Substitutions in a minibinder against the molecular chaperone Tir

The target is the molecular chaperone Tir from Verrucomicrobiota, possibly a single domain of it.

Target sequence: MDVNHLLLLLGEKIGLRDLKLNDSGVCAIIFDEKTTLAVEPNEQQIFLYTVLKDSINLLNREDLEFFLAANLFGQNTGGCTLAIDNLLGQLILFKVLKISDELDAGIFLQAFEQLYDQTKKWQETLKTSNQAISSINNIFLSA

Starting minibinder: SPEEIRELAQELAAKLAERINRERGLDYADYTIRPSRSGGKVLIVLYDEDGTNVEIIDVPEDKVEELARL

Backbone model:
């Protein structure tokens, strides 16, 4: 089982030729300005991940509790995981696959699609929440 | 602080894109900054306007400030 072969098959499904890991062992796929998904094998795992927010500075306790609740049993993340990267202060959505004899192209492609779908869902959720909170705060400050 | 490292990585990404475009005749138009799962590294992802050409440069976190100033 070869991650570059899995990436080739992913590329065929999404219309991109020659997807492969770079010299650092990462493949990044740009879907649009806000959506970049990365595939990174590390040891016996494949990490599929994306950045949902470039900065967590404006997140409050209620936001963090909301993310933790969404992670419970994978119930609102479609089996993906929301997490904070403390190096860059970013909100990450990710999924992990184990490299084993049971890993095949179907499992890999399904996991990638799950991450993509949840990325779009969470981008919309975070966009709508930020807009509503900002509008409410402006109204109260003006009044 | 995470904000400082991210801002330095953004400065470095802009400089790398400009240098690479000039030296190799490319047209990288934008970039994103991401953590690496392998740990202790920042991934600078450079891409052109439509995302067809993508280049990933990994930088150890302890080198981000040094390289951003060059």
């Amino acid at each position: 089982m070869d991650v570059n072969h899995l990436l080739l098959l992913l590329g065929e499904k999404i219309g991109l030729r020659d997807l492969k890991l770079n010299d650092s062992g990462v493949c990044a796929i740009i879907f649009d300005e806000k959506t970049t998904l990365a595939v990174e094998p590390n040891e016996q795992q494949i990490f599929l991940y994306t950045v949902l927010k470039d900065s967590i500075n404006l997140l409050n306790r209620e936001d963090l509790e909301f993310f933790l609740a969404a992670n419970l049993f994978g119930q609102n993340t479609g089996g993906c995981t929301l997490a904070i990267d403390n190096l860059l202060g970013q909100l990450i959505l990710f999924k992990v696959l184990k490299i084993s004899d049971e890993l095949d192209a179907g499992i890999f492609l399904q996991a990638f699609e799950q991450l993509y779908d949840q990325t779009k869902k969470w981008q919309e959720t975070l966009k709508t929440s930020n807009q509503a909170i900002s509008s409410i705060n402006n109204i109260f400050l003006s009044a | 602080s995470p904000e400082e490292i991210r801002e330095l990585a953004q400065e470095l990404a802009a400089k790398l894109a400009e240098r690479i475009n000039r030296e190799r005749g490319l047209d990288y138009a934008d970039y994103t900054i991401r953590p690496s799962r392998s740990g202790g590294k920042v991934l600078i992802v450079l891409y052109d306007e439509d995302g067809t050409n993508v280049e990933i440069i990994d930088v150890p976190e302890d080198k981000v400030e040094e390289l951003a100033r060059l």

All structures and effects on binding described here are computed, not measured.

Trial 1. D30N removes the charge from an aspartate on the binder's first strand that only grazes target E33. The substitution is predicted to be neutral, and the parent stays. The asparagine makes no lasting contact with the target, so this position probably contributes little in the present pose.

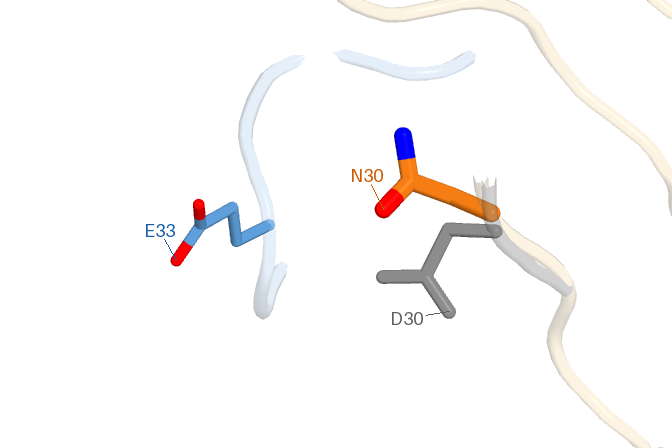
D30N near target E33, with the old side chain gray, the new one orange and target residues blue, as in all the close-ups. Dashes in these pictures mark polar contacts in a single prediction; the description keeps to bonds found in a majority of the models.

Trial 2. S36Y puts a large aromatic ring in place of a binder loop serine that hydrogen-bonds to target E40. The variant is predicted to bind more weakly and is dropped. It has no reliable modelled pose, but a plausible reading is that a small polar side chain suits the space beside E40 better than a ring.

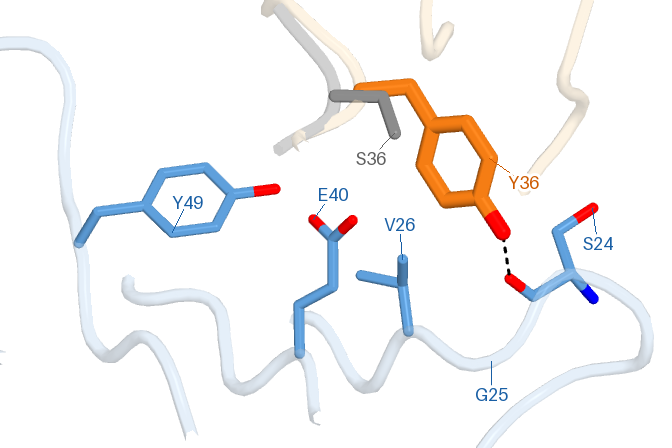
S36Y with target S24, V26, E40 and Y49.

Trial 3. E3A/L43F changes a first-helix glutamate that hydrogen-bonds to target N57 and a second-strand leucine that rests against target V26. The predicted effect is strongly negative, so neither is kept. The binder's placement becomes uncertain, and this pair alone cannot distinguish a lost hydrogen bond from disturbed packing.

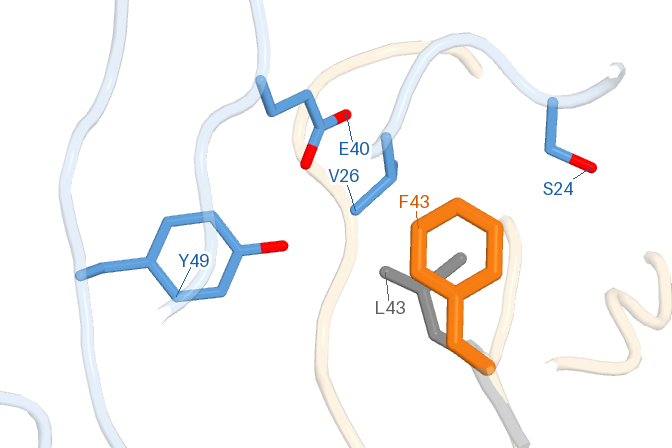
L43F with target S24, V26, E40 and Y49.

Trial 4. P2S/S38G replaces a proline in the binder's first helix, lying against target N86 and L88, and a loop serine whose backbone hydrogen-bonds to target E40. The pair is predicted to impair binding and is discarded. No dependable pose emerges. Serine offers less nonpolar surface than proline, and glycine can loosen a loop, so either could be responsible.

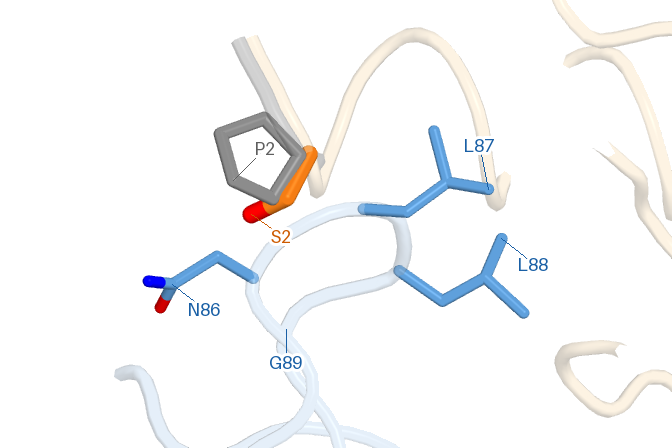
P2S with target N86, L87, L88 and G89.

Trial 5. L43F now comes alone, enlarging the binder leucine that touches target V26. It is predicted to bind much more weakly, again without a trustworthy pose, and the parent is unchanged. This substitution is therefore enough to account for trial 3, which says little about E3A. Both side chains are hydrophobic, so the likely problem is shape: a rigid ring may not fit where leucine does.

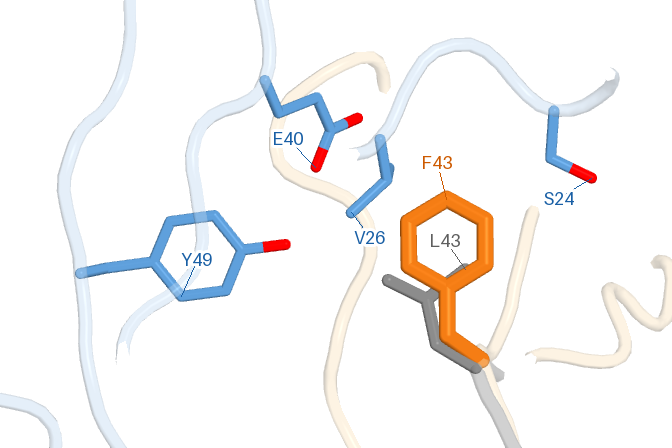
L43F with target S24, V26, E40 and Y49.

Trial 6. R34D/R37A removes two binder arginines. R34, on the first strand, lies against target T36 and V51, while R37, in the following loop, leans on target E40 and F47 and hydrogen-bonds to E40 through its backbone. The combination is predicted to be highly deleterious and is set aside. The model cannot place this variant with confidence. Both replacements shorten a packing side chain and make the binder more negative near an acidic residue, but their shares cannot be separated.

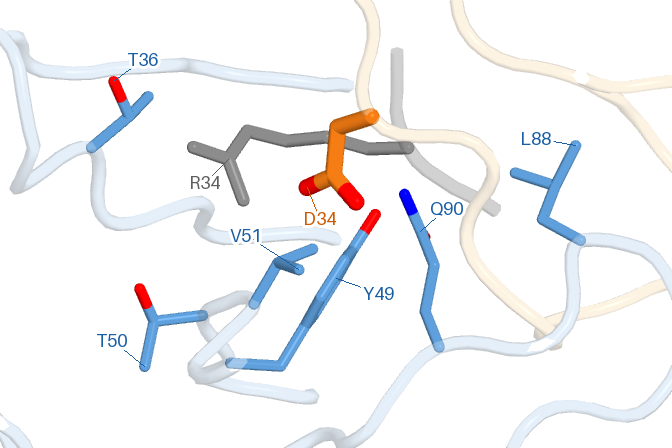
R34D, laid onto the parent's pose, with target T36, Y49, V51 and L88.

Trial 7. R34W swaps the binder arginine on target T36 and V51 for the largest aromatic side chain. The predicted effect is negative, and the parent stays. With no well-defined pose to inspect, I can only infer that a broad, stiff indole fits this surface less well than a flexible chain.

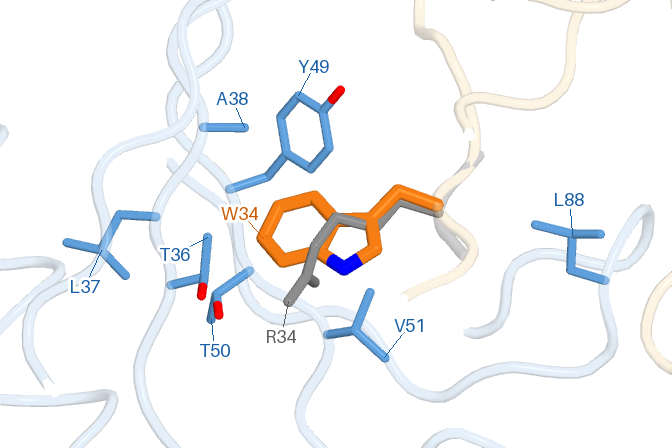
R34W with target T36, A38, Y49, T50 and V51.

Trial 8. S38K/Y47K introduces lysines at the binder loop position whose backbone bonds to target E40 and at a second-strand tyrosine that covers target I30. The variant is predicted to bind far more weakly and is not kept. Its pose is unresolved. Replacing an aromatic ring with a charge beside an isoleucine could be costly, although the pair does not isolate that effect.

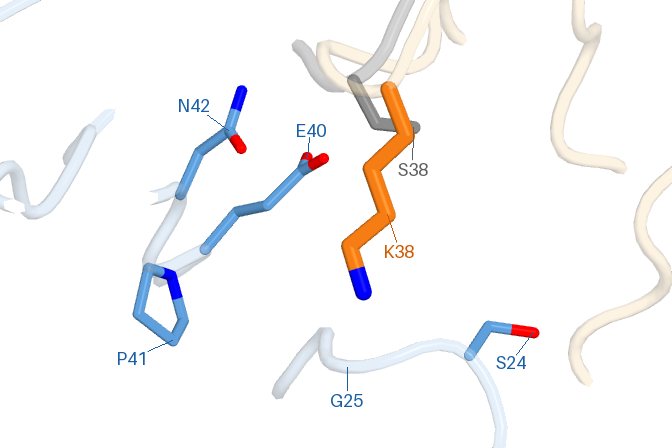
S38K with target S24, G25, E40 and N42.

Trial 9. R34M exchanges the binder arginine against target T36 and V51 for an uncharged, unbranched side chain. This is predicted to improve binding greatly, and it becomes the new parent. The methionine keeps T36 and V51 and also reaches target A38, Y49 and T50. Nearby, binder D30 gains a salt bridge with target K34, and binder T32 a hydrogen bond to target T36. The patch seems to suit a slim, flexible, nonpolar chain, which may let the whole strand settle closer. That would also fit the poorer predictions with charged aspartate and bulky tryptophan.

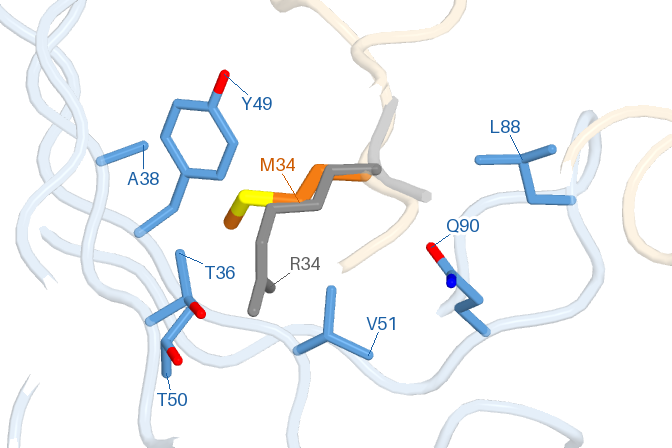
R34M with target T36, A38, Y49, T50 and V51.

Trial 10. R6D reverses a charge on the binder's first helix. The arginine lies along target D54 and S55, and hydrogen-bonds to S55 and to the backbones of D54 and L88. The substitution is predicted to impair binding and is dropped. The aspartate only brushes target D54, L88 and Q90. The lost bonds could matter, as could placing a negative charge near D54.

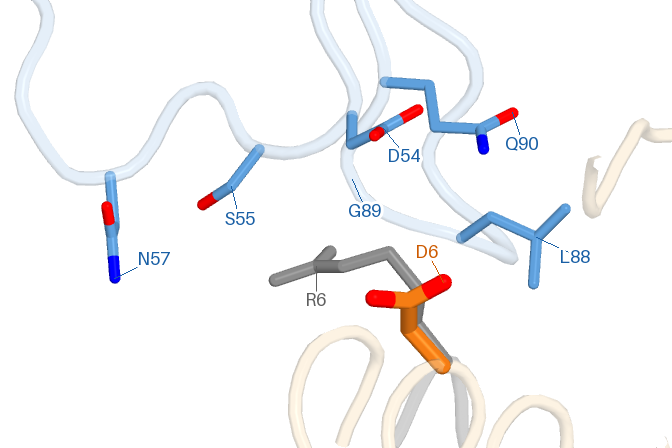
R6D with target D54, S55, L88 and Q90.

Trial 11. R6A/E61K truncates that same binder arginine, with its bonds around target D54, S55 and L88, and reverses the charge of a second-helix glutamate resting on target L87. The predicted effect is neutral, so the parent stays. Binder A6 hardly reaches L88, while K61 still lies against L87. Unless the lysine compensates for a loss, the arginine's bonds are dispensable, which points to the added negative charge as the likelier trouble with R6D.

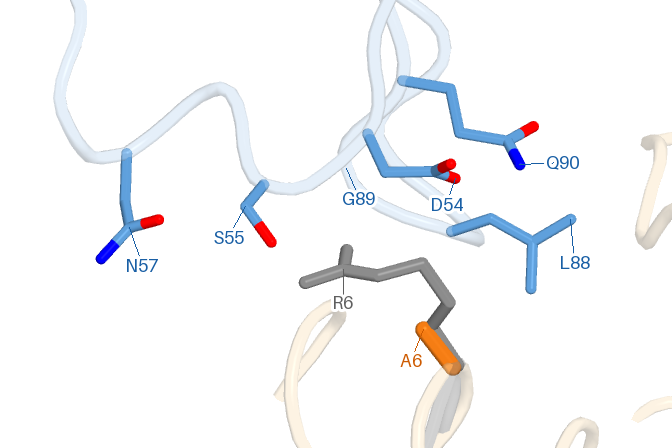
R6A with target D54, S55, L88 and Q90.

Trial 12. E3R reverses the charge of the binder glutamate that touches and hydrogen-bonds to target N57. Predicted binding is essentially unchanged, and the substitution is not carried forward. The arginine makes only a glancing contact with N57, suggesting that the original hydrogen bond is worth little, as is common where water competes for polar groups.

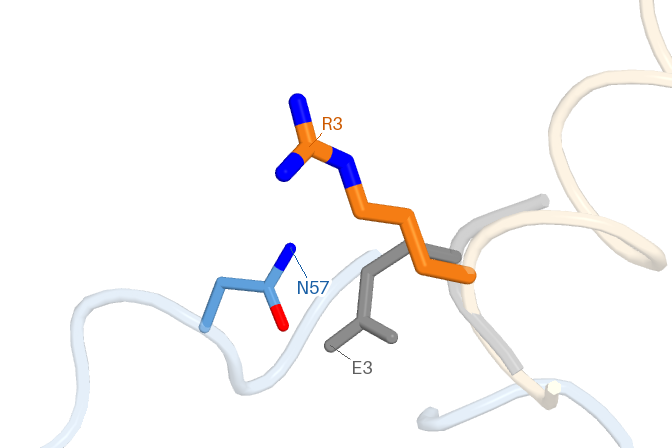
E3R beside target N57.

Trial 13. S38K/K41L changes the binder loop serine whose backbone bonds to target E40, plus a second-strand lysine that just skims target L87. The variant is predicted to bind more tightly and becomes the parent, keeping R34M. Binder K38 forms a salt bridge with E40 and hydrogen-bonds to the backbone of target S24, while L41 remains marginal to L87. The new contacts make S38K the likelier contributor, though neither substitution is tested alone. They also suggest that Y47K was the main liability in trial 8.

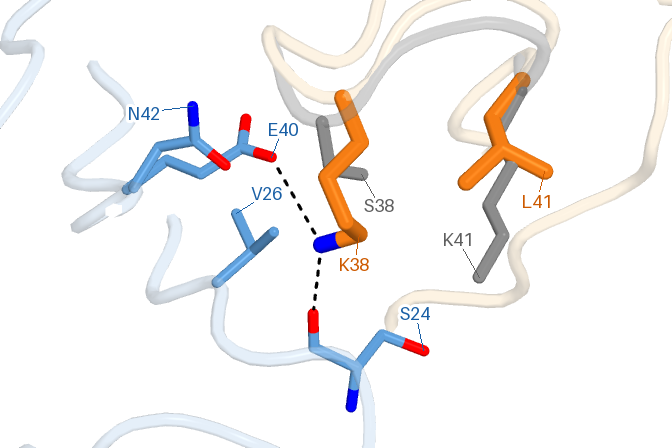
S38K/K41L with target S24, V26, E40 and N42.

Trial 14. M34Q puts a polar side chain of similar length in place of the binder methionine nestled against target T36, A38, Y49, T50 and V51. It is predicted to be deleterious, and methionine stays. The glutamine makes only light contact with T36, A38, Y49, V51, L88 and Q90 on the target. Length and flexibility apparently are not enough here, probably because an amide gains little from giving up water for a largely nonpolar surface.

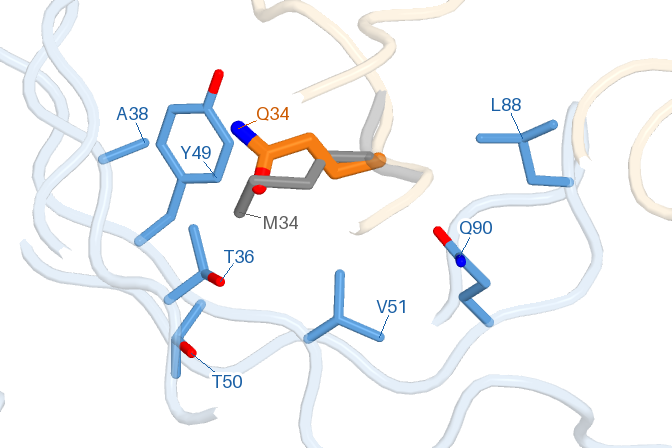
M34Q with target T36, A38, Y49, T50 and V51.

Trial 15. L26K places a charge at a binder loop position with no persistent target contact. The substitution is predicted to be neutral, and the parent is retained. The lysine does not engage the target either, consistent with a position outside the interface.

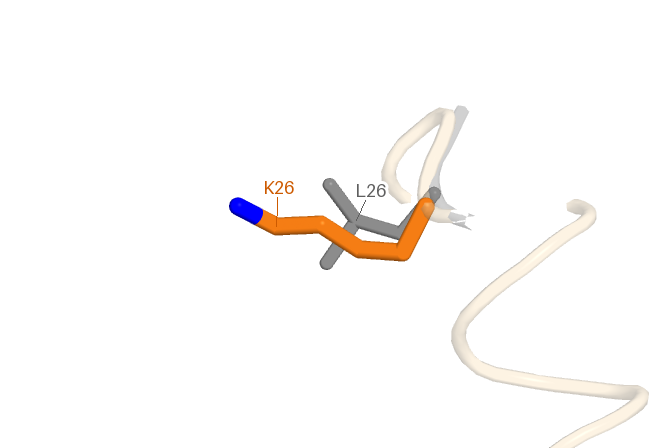
L26K, with no target residue close enough to be drawn.

Trial 16. S36H/R37A alters neighbors in the binder loop. S36 hydrogen-bonds to target E40, and R37 bonds to E40 through its backbone while lying against target E40, N42 and F47. The predicted effect is negative, so both are dropped. H36 still hydrogen-bonds to E40, and A37 keeps the backbone bond and touches E40 and F47, but loses N42. Binder K38 trades its salt bridge with E40 for a backbone hydrogen bond, and binder P2 loses contact with target L87. The loop may shift to accommodate the ring or the missing arginine, but neither can be singled out.

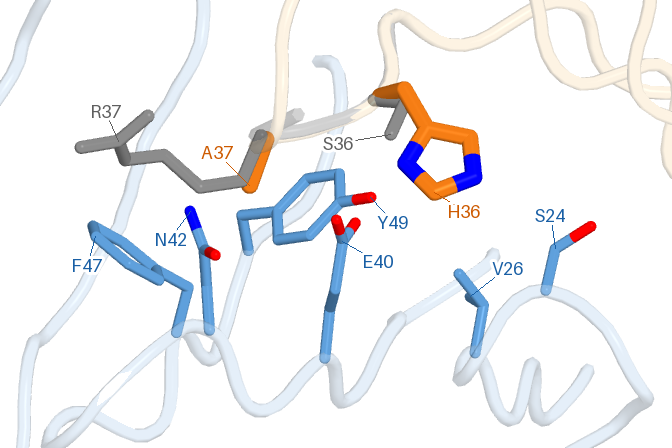
S36H/R37A with target S24, E40, N42 and F47.

The best design overall comes from trial 13 and carries R34M/S38K/K41L. It has a confidently modelled interface and is predicted to bind much more tightly than the starting minibinder.

Final sequence: SPEEIRELAQELAAKLAERINRERGLDYADYTIMPSRKGGLVLIVLYDEDGTNVEIIDVPEDKVEELARL

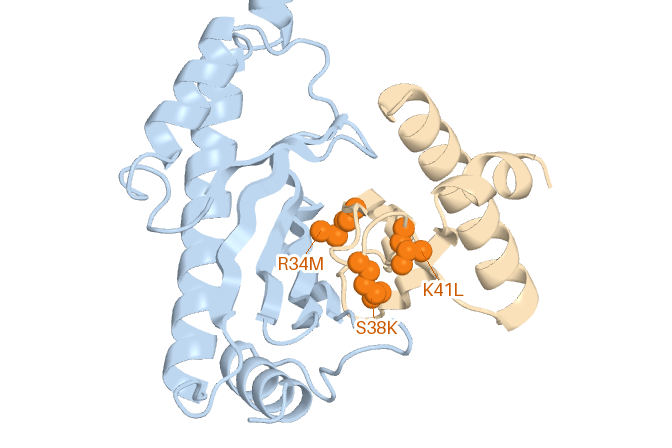
The final complex, with the target pale blue, the binder pale orange and the side chains that differ from the start as orange spheres.

The predictions favor, above all, a flexible nonpolar side chain at binder position 34, against target T36, A38, Y49, T50 and V51. Methionine does best among those tried, ahead of charged, polar and bulky alternatives. Its neighbors I33 and P35, both untested, make backbone hydrogen bonds to target Q90 and Y49 respectively, and both touch target L88.

Around target E40, the favored binder loop has a small polar residue at 36 and positive side chains at 37 and 38, although the evidence for the last two comes from paired substitutions. On the binder's second strand, the predictions favor leucine at 43 against target V26 and, less directly, tyrosine at 47 against target I30. Binder V45 and I56 extend this nonpolar contact over target A28 but were never varied.

Binder positions 3 and 26 look tolerant, as does 30 before it gains its salt bridge. The things to avoid, by these predictions, are aromatic rings at binder positions 34, 36 and 43, an acidic side chain at 6 near target D54, and probably a charge at 47.